User: The target is a RES domain-containing protein from Sphingomonadales, and the binder is a nanobody.

Target sequence: MIVWRLVKAGEHALDGAGALRFGGRYCSPGHRIVHFASEAGLAVLVQQRYLAEPAETCETPFDLGWTEIAAMAERVPDGLDRADTIASVDACAGAARSLLLAVRSAVLPEADVILMNADHPAAGTVPPLTVRPFRFAQCLHRPPMLGRYS

Starting nanobody: EVQLVESGGRLVRTGGSLRLSCAASGFLARIGIMGWFRQAPGKEREVVAAIRTDVPYTWHADFVKGRFTISRDNAKNTVYLQMNSLKPEDTAVYYCAAIRDGFGPDWRSIEEYWGQGTQVTVSS

A model of the two together, with the target as the first chain:
Amino acid sequence: MIVWRLVKAGEHALDGAGALRFGGRYCSPGHRIVHFASEAGLAVLVQQRYLAEPAETCETPFDLGWTEIAAMAERVPDGLDRADTIASVDACAGAARSLLLAVRSAVLPEADVILMNADHPAAGTVPPLTVRPFRFAQCLHRPPMLGRYS
Amino acid sequence: EVQLVESGGRLVRTGGSLRLSCAASGFLARIGIMGWFRQAPGKEREVVAAIRTDVPYTWHADFVKGRFTISRDNAKNTVYLQMNSLKPEDTAVYYCAAIRDGFGPDWRSIEEYWGQGTQVTVSS
Repeated sequence: MIVWRLVKAGEHALDGAGALRFGGRYCSPGHRIVHFASEAGLAVLVQQRYLAEPAETCETPFDLGWTEIAAMAERVPDGLDRADTIASVDACAGAARSLLLAVRSAVLPEADVILMNADHPAAGTVPPLTVRPFRFAQCLHRPPMLGRYS
Repeated sequence: EVQLVESGGRLVRTGGSLRLSCAASGFLARIGIMGWFRQAPGKEREVVAAIRTDVPYTWHADFVKGRFTISRDNAKNTVYLQMNSLKPEDTAVYYCAAIRDGFGPDWRSIEEYWGQGTQVTVSS
């Protein structure tokens, strides 16, 4: 499956180091979990929520990245609250049960957050990100728009 | 900015109990995780327990499970660590940490806040 991630320019590691130390939205500390989106638009929308500045003026250089993972995601059941979702993800990671988990996106319910366990035996088969430069300011201009939407 | 003030560290006997407190103040918007870390002399700082501020979820490191309990009082913006069945190896400086909520690893590391620490000493 193709998965997407918006990262600061040059920060392409898929090692889950940040989640290991502090956890993440869907996991506790102690697990190397990488958060992806099932769609590029979701990766952008999710990252926008965590900007320290307004997106239309954000000059921070990002890379929009993707990779193709030869695995199916285990679905976390719909209707769990986030505490139960975190517990489910932590249990899967601790048991090394699945490489990938899918959590339905609250931001865009037609898409999923894809969680990868970087400690899973199959994680070494995941290709590095293929990336392109991304700037929020370039895609969030208000009318009248520059020609980049044509 | 976030200010974190730990208190409650002292000398206790093996098998004893102690409760640590961490009072948070300042700009607390989107603080999504608070937790306790510890550092013994000559060792690296390690995570002990964490609590989420947006959902009722707690996590404890395996080396403290069944002995330590993290909890939170939202009205006081205060996080607690109840420490029971204390052992000499629990001797350390205990630090409170607060993490401004983020998605993905890159943005969380830029907004971590730490207290000055409180000393816990467990005598044989």

What does the site look like?

Advisor: It spans the target's Arg21 to Pro29 stretch, a largely nonpolar patch around His35, Val46 and Tyr50, and a helix bearing Arg82, Ala83 and Ile86. The nanobody's CDR2 meets that helix, CDR3 reaches the patch, and framework residues help cover target Phe22 and Pro29. Numbering is sequential along each chain, with no antibody scheme. Every structure and outcome here is predicted rather than measured.

User: How does Arg52Asp/Gly102Lys in the nanobody fare?

Advisor: It ranks worse, so the start remains the working design. Binder Arg52, in CDR2, hydrogen-bonds to the backbone of target Gly24 and Arg25 and rests against Ile86, while Gly102, in CDR3, grazes target Arg25 and Tyr50. The variant cannot be placed reliably. Aspartate may be too short for those bonds, and lysine may repel Arg25, but neither effect is isolated.

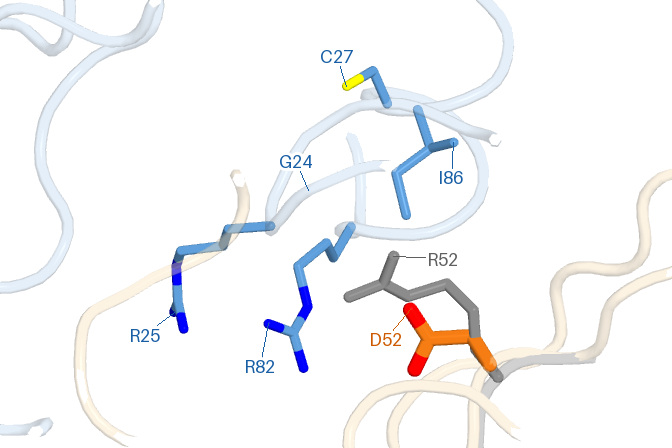
Arg52Asp is overlaid on the earlier pose, with the old side chain gray, the new one orange, and target Gly24, Arg25, Arg82 and Ile86 blue. Here and below, any dashes link polar atoms that lie close in one sampled model; the text goes by what most predictions agree on, which may be fewer bonds.

User: What about Gly102Phe/Phe103Met?

Advisor: The ranking hardly moves, and the pair is not kept. Binder Phe103 lies against target Arg25, His35, Val46 and Val113, whereas methionine only brushes Tyr50. The new Phe102 just skims target Tyr50 and Leu51. The contacts do not explain why that lost packing costs so little.

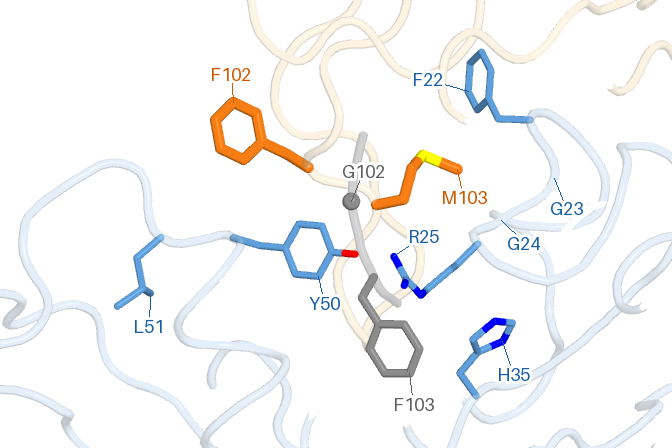
Gly102Phe/Phe103Met is shown with target Arg25, His35, Tyr50 and Leu51.

User: And Tyr57His/Gly104Tyr?

Advisor: This variant ranks better and becomes the working design. In CDR3, Gly104 has no steady contact, but tyrosine fits against target Arg5, Leu6, His35, Val46 and Gln47 and hydrogen-bonds to the Ala43 backbone. In CDR2, His57 still touches target Ile86 but gives up tyrosine's hydrogen bonds to Ser28 and Asp90 and its contact with Ala83 and Ala87. The surface buried at 104 plausibly outweighs those losses, though the substitutions come together.

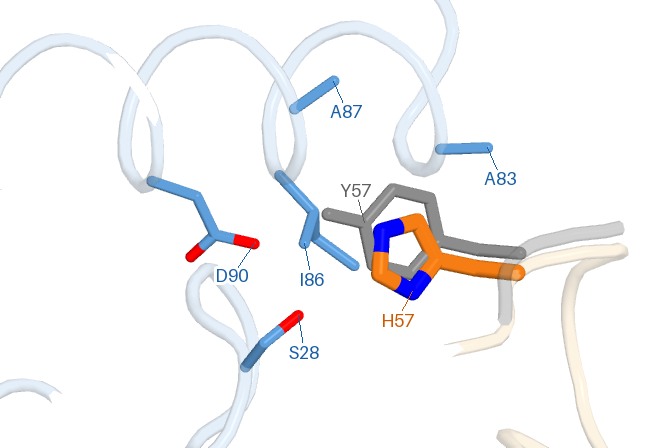
Tyr57His is shown with target Ser28, Ala83, Ile86, Ala87 and Asp90.

User: What does Asp101Arg/Tyr104Arg do?

Advisor: It ranks far worse and is dropped. Binder Asp101 only grazes target Tyr50, whereas Tyr104 is well seated, and the variant has no dependable placement. Added positive charge near target Arg5 may be unfavorable, on top of losing the ring.

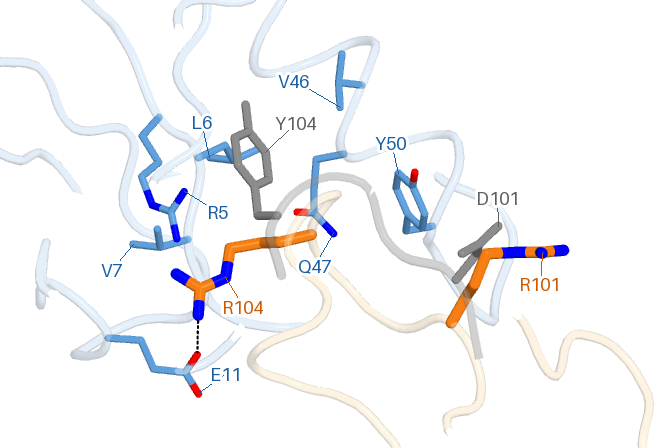
Asp101Arg/Tyr104Arg appears beside target Arg5, Leu6, Val46, Gln47 and Tyr50.

User: How does His57Asn compare?

Advisor: It ranks about level, so His57 stays. Asparagine keeps the contact with target Ile86, touches Ala83 and hydrogen-bonds to its backbone. Elsewhere, binder Ser109 reaches target Lys8, while binder Val55 leaves target Arg82. Either polar side chain seems acceptable here.

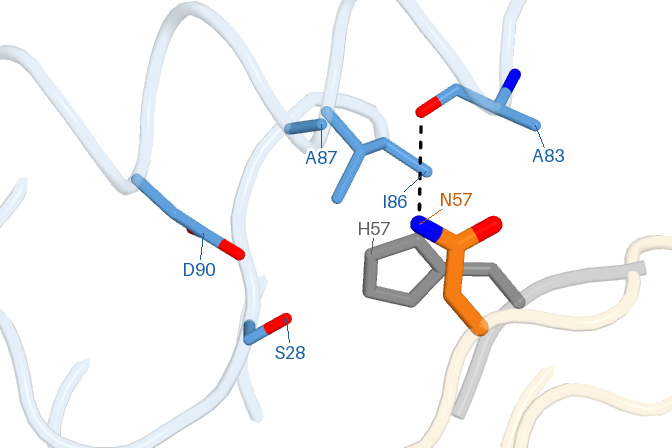
His57Asn is drawn with target Ser28, Ala83 and Ile86.

User: What happens with Trp59Gln?

Advisor: It is predicted to impair binding, and Trp59 is retained. This CDR2 tryptophan covers target Ser28 and Pro29 and hydrogen-bonds to the Pro29 backbone. Glutamine keeps only the packing against Pro29. Binder His57 gains a bond to target Ser28, but framework Trp114 loses target Phe22. Aromatic faces pair well with proline rings, which probably favors tryptophan.

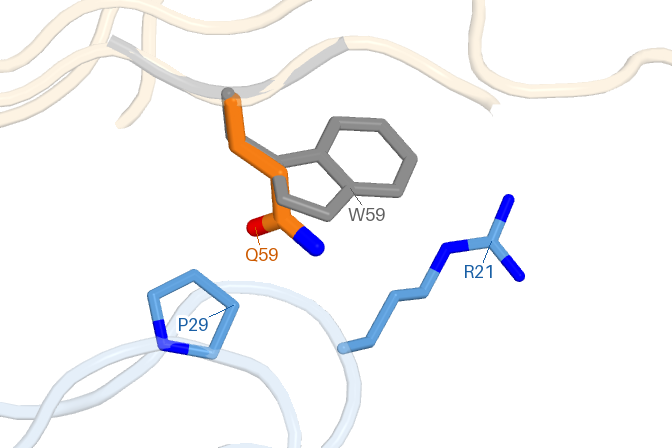
Trp59Gln is shown near target Arg21 and Pro29, with the old binder laid onto the new pose.

User: And Tyr104Asn/Trp107Gly?

Advisor: Predicted binding is essentially unchanged, and the working design stands. Asn104 abandons the tyrosine's contacts and merely brushes target Tyr50. Also in CDR3, Trp107 has no steady partner, and glycine only skims target Gly18. Removing the tryptophan might offset losing the tyrosine, but the contacts do not show how.

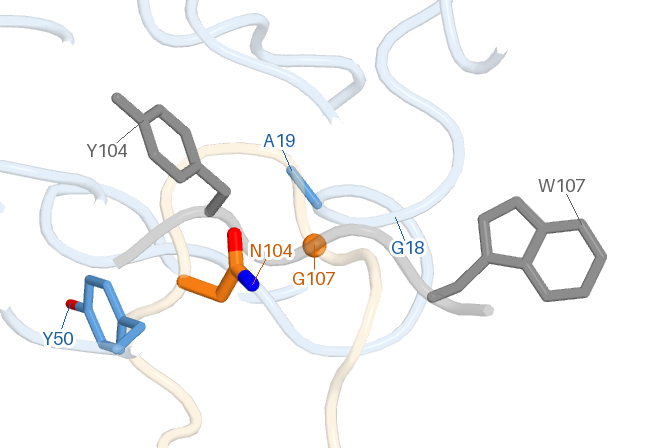
Tyr104Asn/Trp107Gly is shown near target Gly18, Ala19 and Tyr50, with the old binder laid onto the new pose.

User: What about Phe103Asn?

Advisor: It ranks about the same and is not adopted. In the working design, Phe103 meets target Val46, Tyr50 and Val113, of which asparagine keeps only Val46. Its neighbors adjust: binder Arg100 reaches target Ala52, and binder Tyr104 gains target Phe36 while losing its bond to Ala43. A ring at 103 thus appears dispensable in this setting.

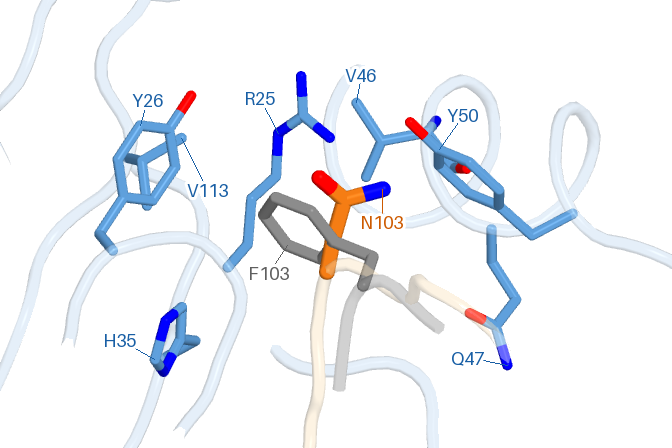
Phe103Asn appears with target His35, Val46, Tyr50 and Val113.

User: How does Arg52Tyr fare?

Advisor: It is predicted to improve binding and joins the working design. Arg52 bonds to the backbone of target Gly24 and leans on Ile86, but sits near the similarly charged target Arg82. Tyrosine keeps the Gly24 and Ile86 contacts and adds a hydrogen bond to the Cys27 backbone. Binder His57, Phe103 and Ser109 also pick up target Ser28, His35 and Lys8, respectively. The likely advantage is a side chain that still reaches the backbone without charge repulsion.

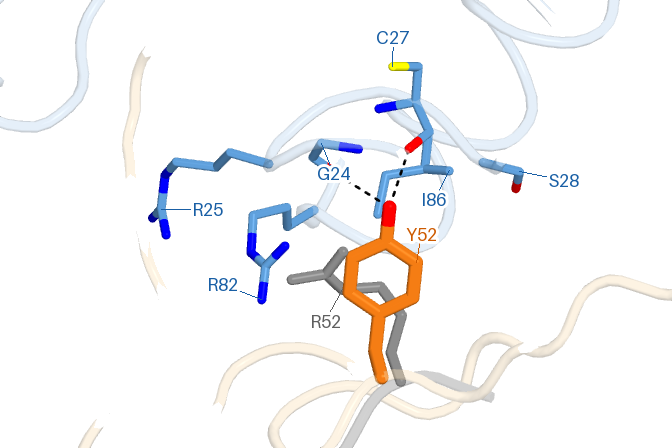
Arg52Tyr is drawn with target Gly24, Cys27, Arg82 and Ile86.

User: What does Pro105Tyr/Ile110Val do?

Advisor: It makes no clear difference, so neither CDR3 substitution is kept. Pro105 nestles against target Ala19, Gly24 and His35, while tyrosine lies along Gly23 and Gly24. Shortening Ile110 to valine preserves contact with target Phe22 but loses Gly18. Binder Tyr104 gains packing against target Ala43, so gains and losses may cancel.

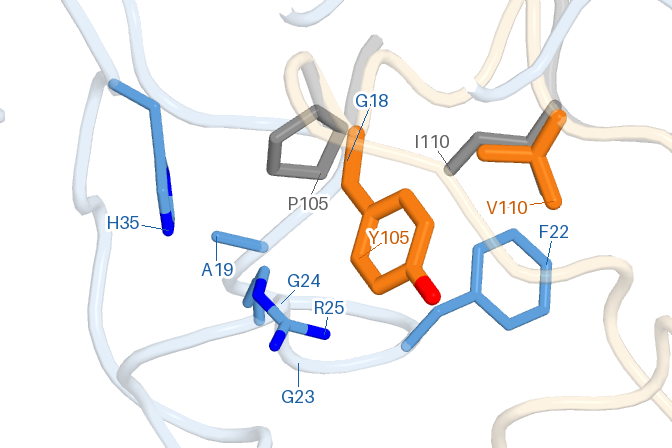
Pro105Tyr/Ile110Val is shown with target Gly18, Ala19, Phe22, Gly23, Gly24 and His35.

User: And Tyr104Asn/Pro105Ala?

Advisor: That pair ranks worse and is set aside. Asn104 retains only target His35, losing the tyrosine's other packing and its backbone bonds to Leu6 and Ala43. Ala105 trades proline's close fit for glancing contact with target Gly18, Ala19 and Gly23. Binder Glu112 gains a salt bridge to target Arg21, apparently too little to compensate for a more loosely seated loop.

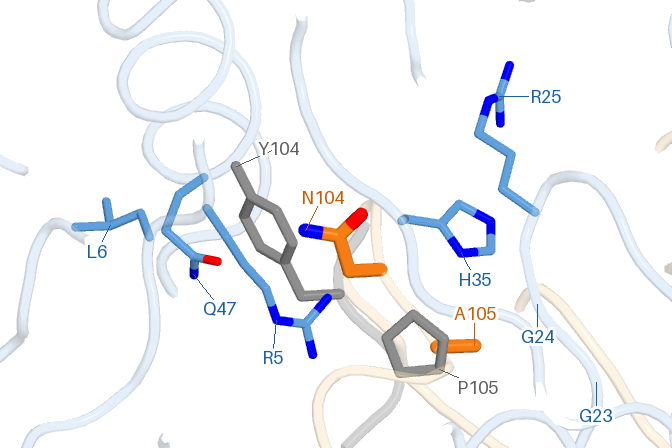
Tyr104Asn/Pro105Ala appears beside target Arg5, Leu6, Gly24, His35 and Gln47.

User: How about Trp107Glu/Glu112Val?

Advisor: It ranks far better and becomes the working design. Trp107 by now rests against target Ala17; glutamate keeps that contact and adds a salt bridge to Arg21. At CDR3 position 112, both glutamate and valine touch target Phe22, but nonpolar valine should suit that ring better. Charge and hydrophobic surface each seem better placed, although their shares of the gain cannot be separated.

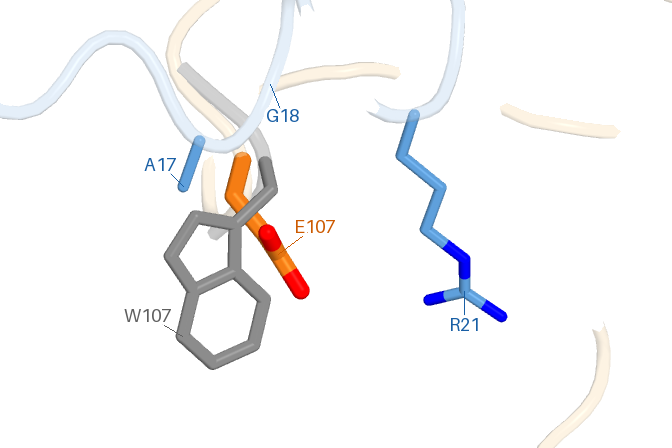
Trp107Glu is shown with target Ala17, Gly18 and Arg21.

User: What happens with Ala50Gly/Pro105Ile?

Advisor: The pair is predicted to impair binding and is not carried forward. In CDR2, glycine lacks the methyl group that Ala50 sets against target Pro29. Ile105 touches target Gly18, Ala19 and Gly24, but loses proline's His35 contact and a backbone-to-backbone hydrogen bond with Ala19. The salt bridge from binder Asp106 to target Arg5 also disappears. Since the variant with Tyr105 holds level, losing proline need not be the cause.

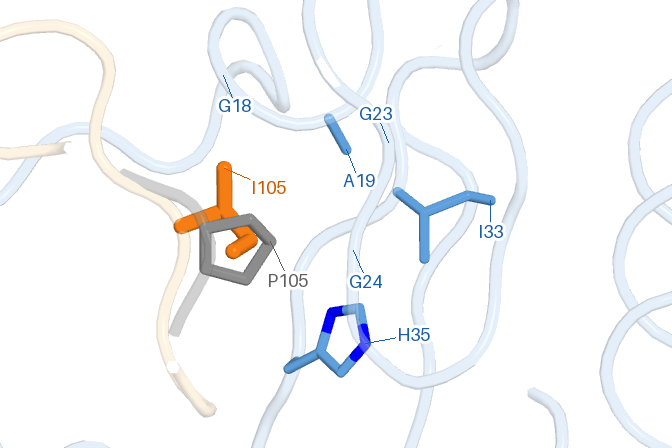
Pro105Ile is drawn with target Gly18, Ala19, Gly24 and His35.

User: And Pro56Leu/Phe103Ile?

Advisor: This ranks worse, leaving the working design as it is. Pro56, in CDR2, sits against target Ala83, which leucine scarcely reaches. Ile103 keeps target Val46 and Tyr50 but loses His35 and Val113, and binder Tyr104 and Pro105 lose their bonds to target Ala43 and Ala19. Other replacements at 103 are tolerated, so the cost may come from position 56 or from branched isoleucine disturbing its neighbors.

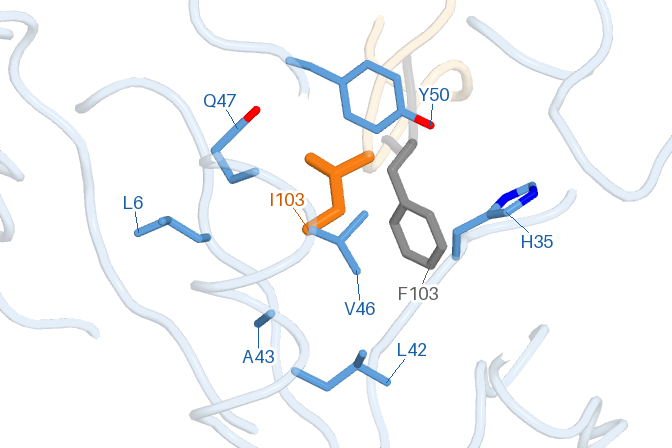
Phe103Ile appears with target His35, Ala43, Val46 and Tyr50.

User: What about Val55Leu/Tyr104Asn?

Advisor: It ranks worse and is not kept. In CDR2, Val55 touches target Arg82 and Ala83, while leucine touches only Arg82. Asn104 preserves the backbone bond to target Leu6 but loses the Ala43 bond and the ring's packing. Binder Pro56, Phe103 and Pro105 shed contacts too. The missing ring probably contributes, though Leu55 may share the responsibility.

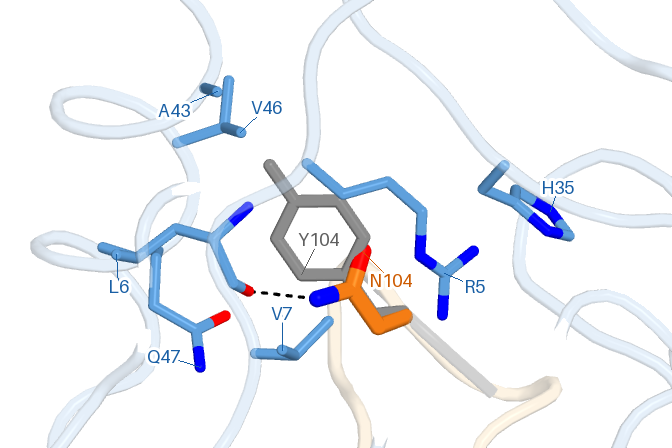
Tyr104Asn is shown with target Arg5, Leu6, His35, Ala43, Val46 and Gln47.

User: Which design ranks best overall?

Advisor: The one carrying Arg52Tyr/Tyr57His/Gly104Tyr/Trp107Glu/Glu112Val. It ranks far better than the start, and its interface is predicted with confidence.

Its sequence: EVQLVESGGRLVRTGGSLRLSCAASGFLARIGIMGWFRQAPGKEREVVAAIYTDVPHTWHADFVKGRFTISRDNAKNTVYLQMNSLKPEDTAVYYCAAIRDGFYPDERSIEVYWGQGTQVTVSS

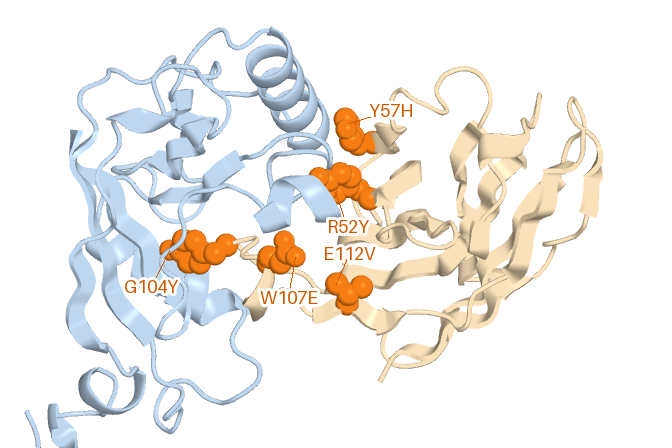
The whole final complex is shown with the target pale blue, the binder pale orange and the side chains that differ from the start as orange spheres.

User: So what does this target want from a binder?

Advisor: In CDR2, the predictions favor tyrosine at 52, bonding to the target backbone at Gly24 and Cys27, and tryptophan at 59 over target Pro29. Single substitutions support both.

In CDR3, they favor glutamate at 107 beside target Arg21, together with valine at 112 against target Phe22. They also favor tyrosine at 104, filling the space around target Leu6, His35 and Val46, although one variant lacking it holds level. These preferences rest on paired substitutions. Binder positions 57 and 103 are more forgiving, each accepting asparagine.

The predictions argue against glutamine at 59 and, most strongly, against arginines at 101 and 104 together. They also disfavor aspartate at 52 with lysine at 102, shrinking 104 and 105 at once, and combinations that loosen CDR3 while weakening the small nonpolar contacts of binder Ala50, Val55 or Pro56.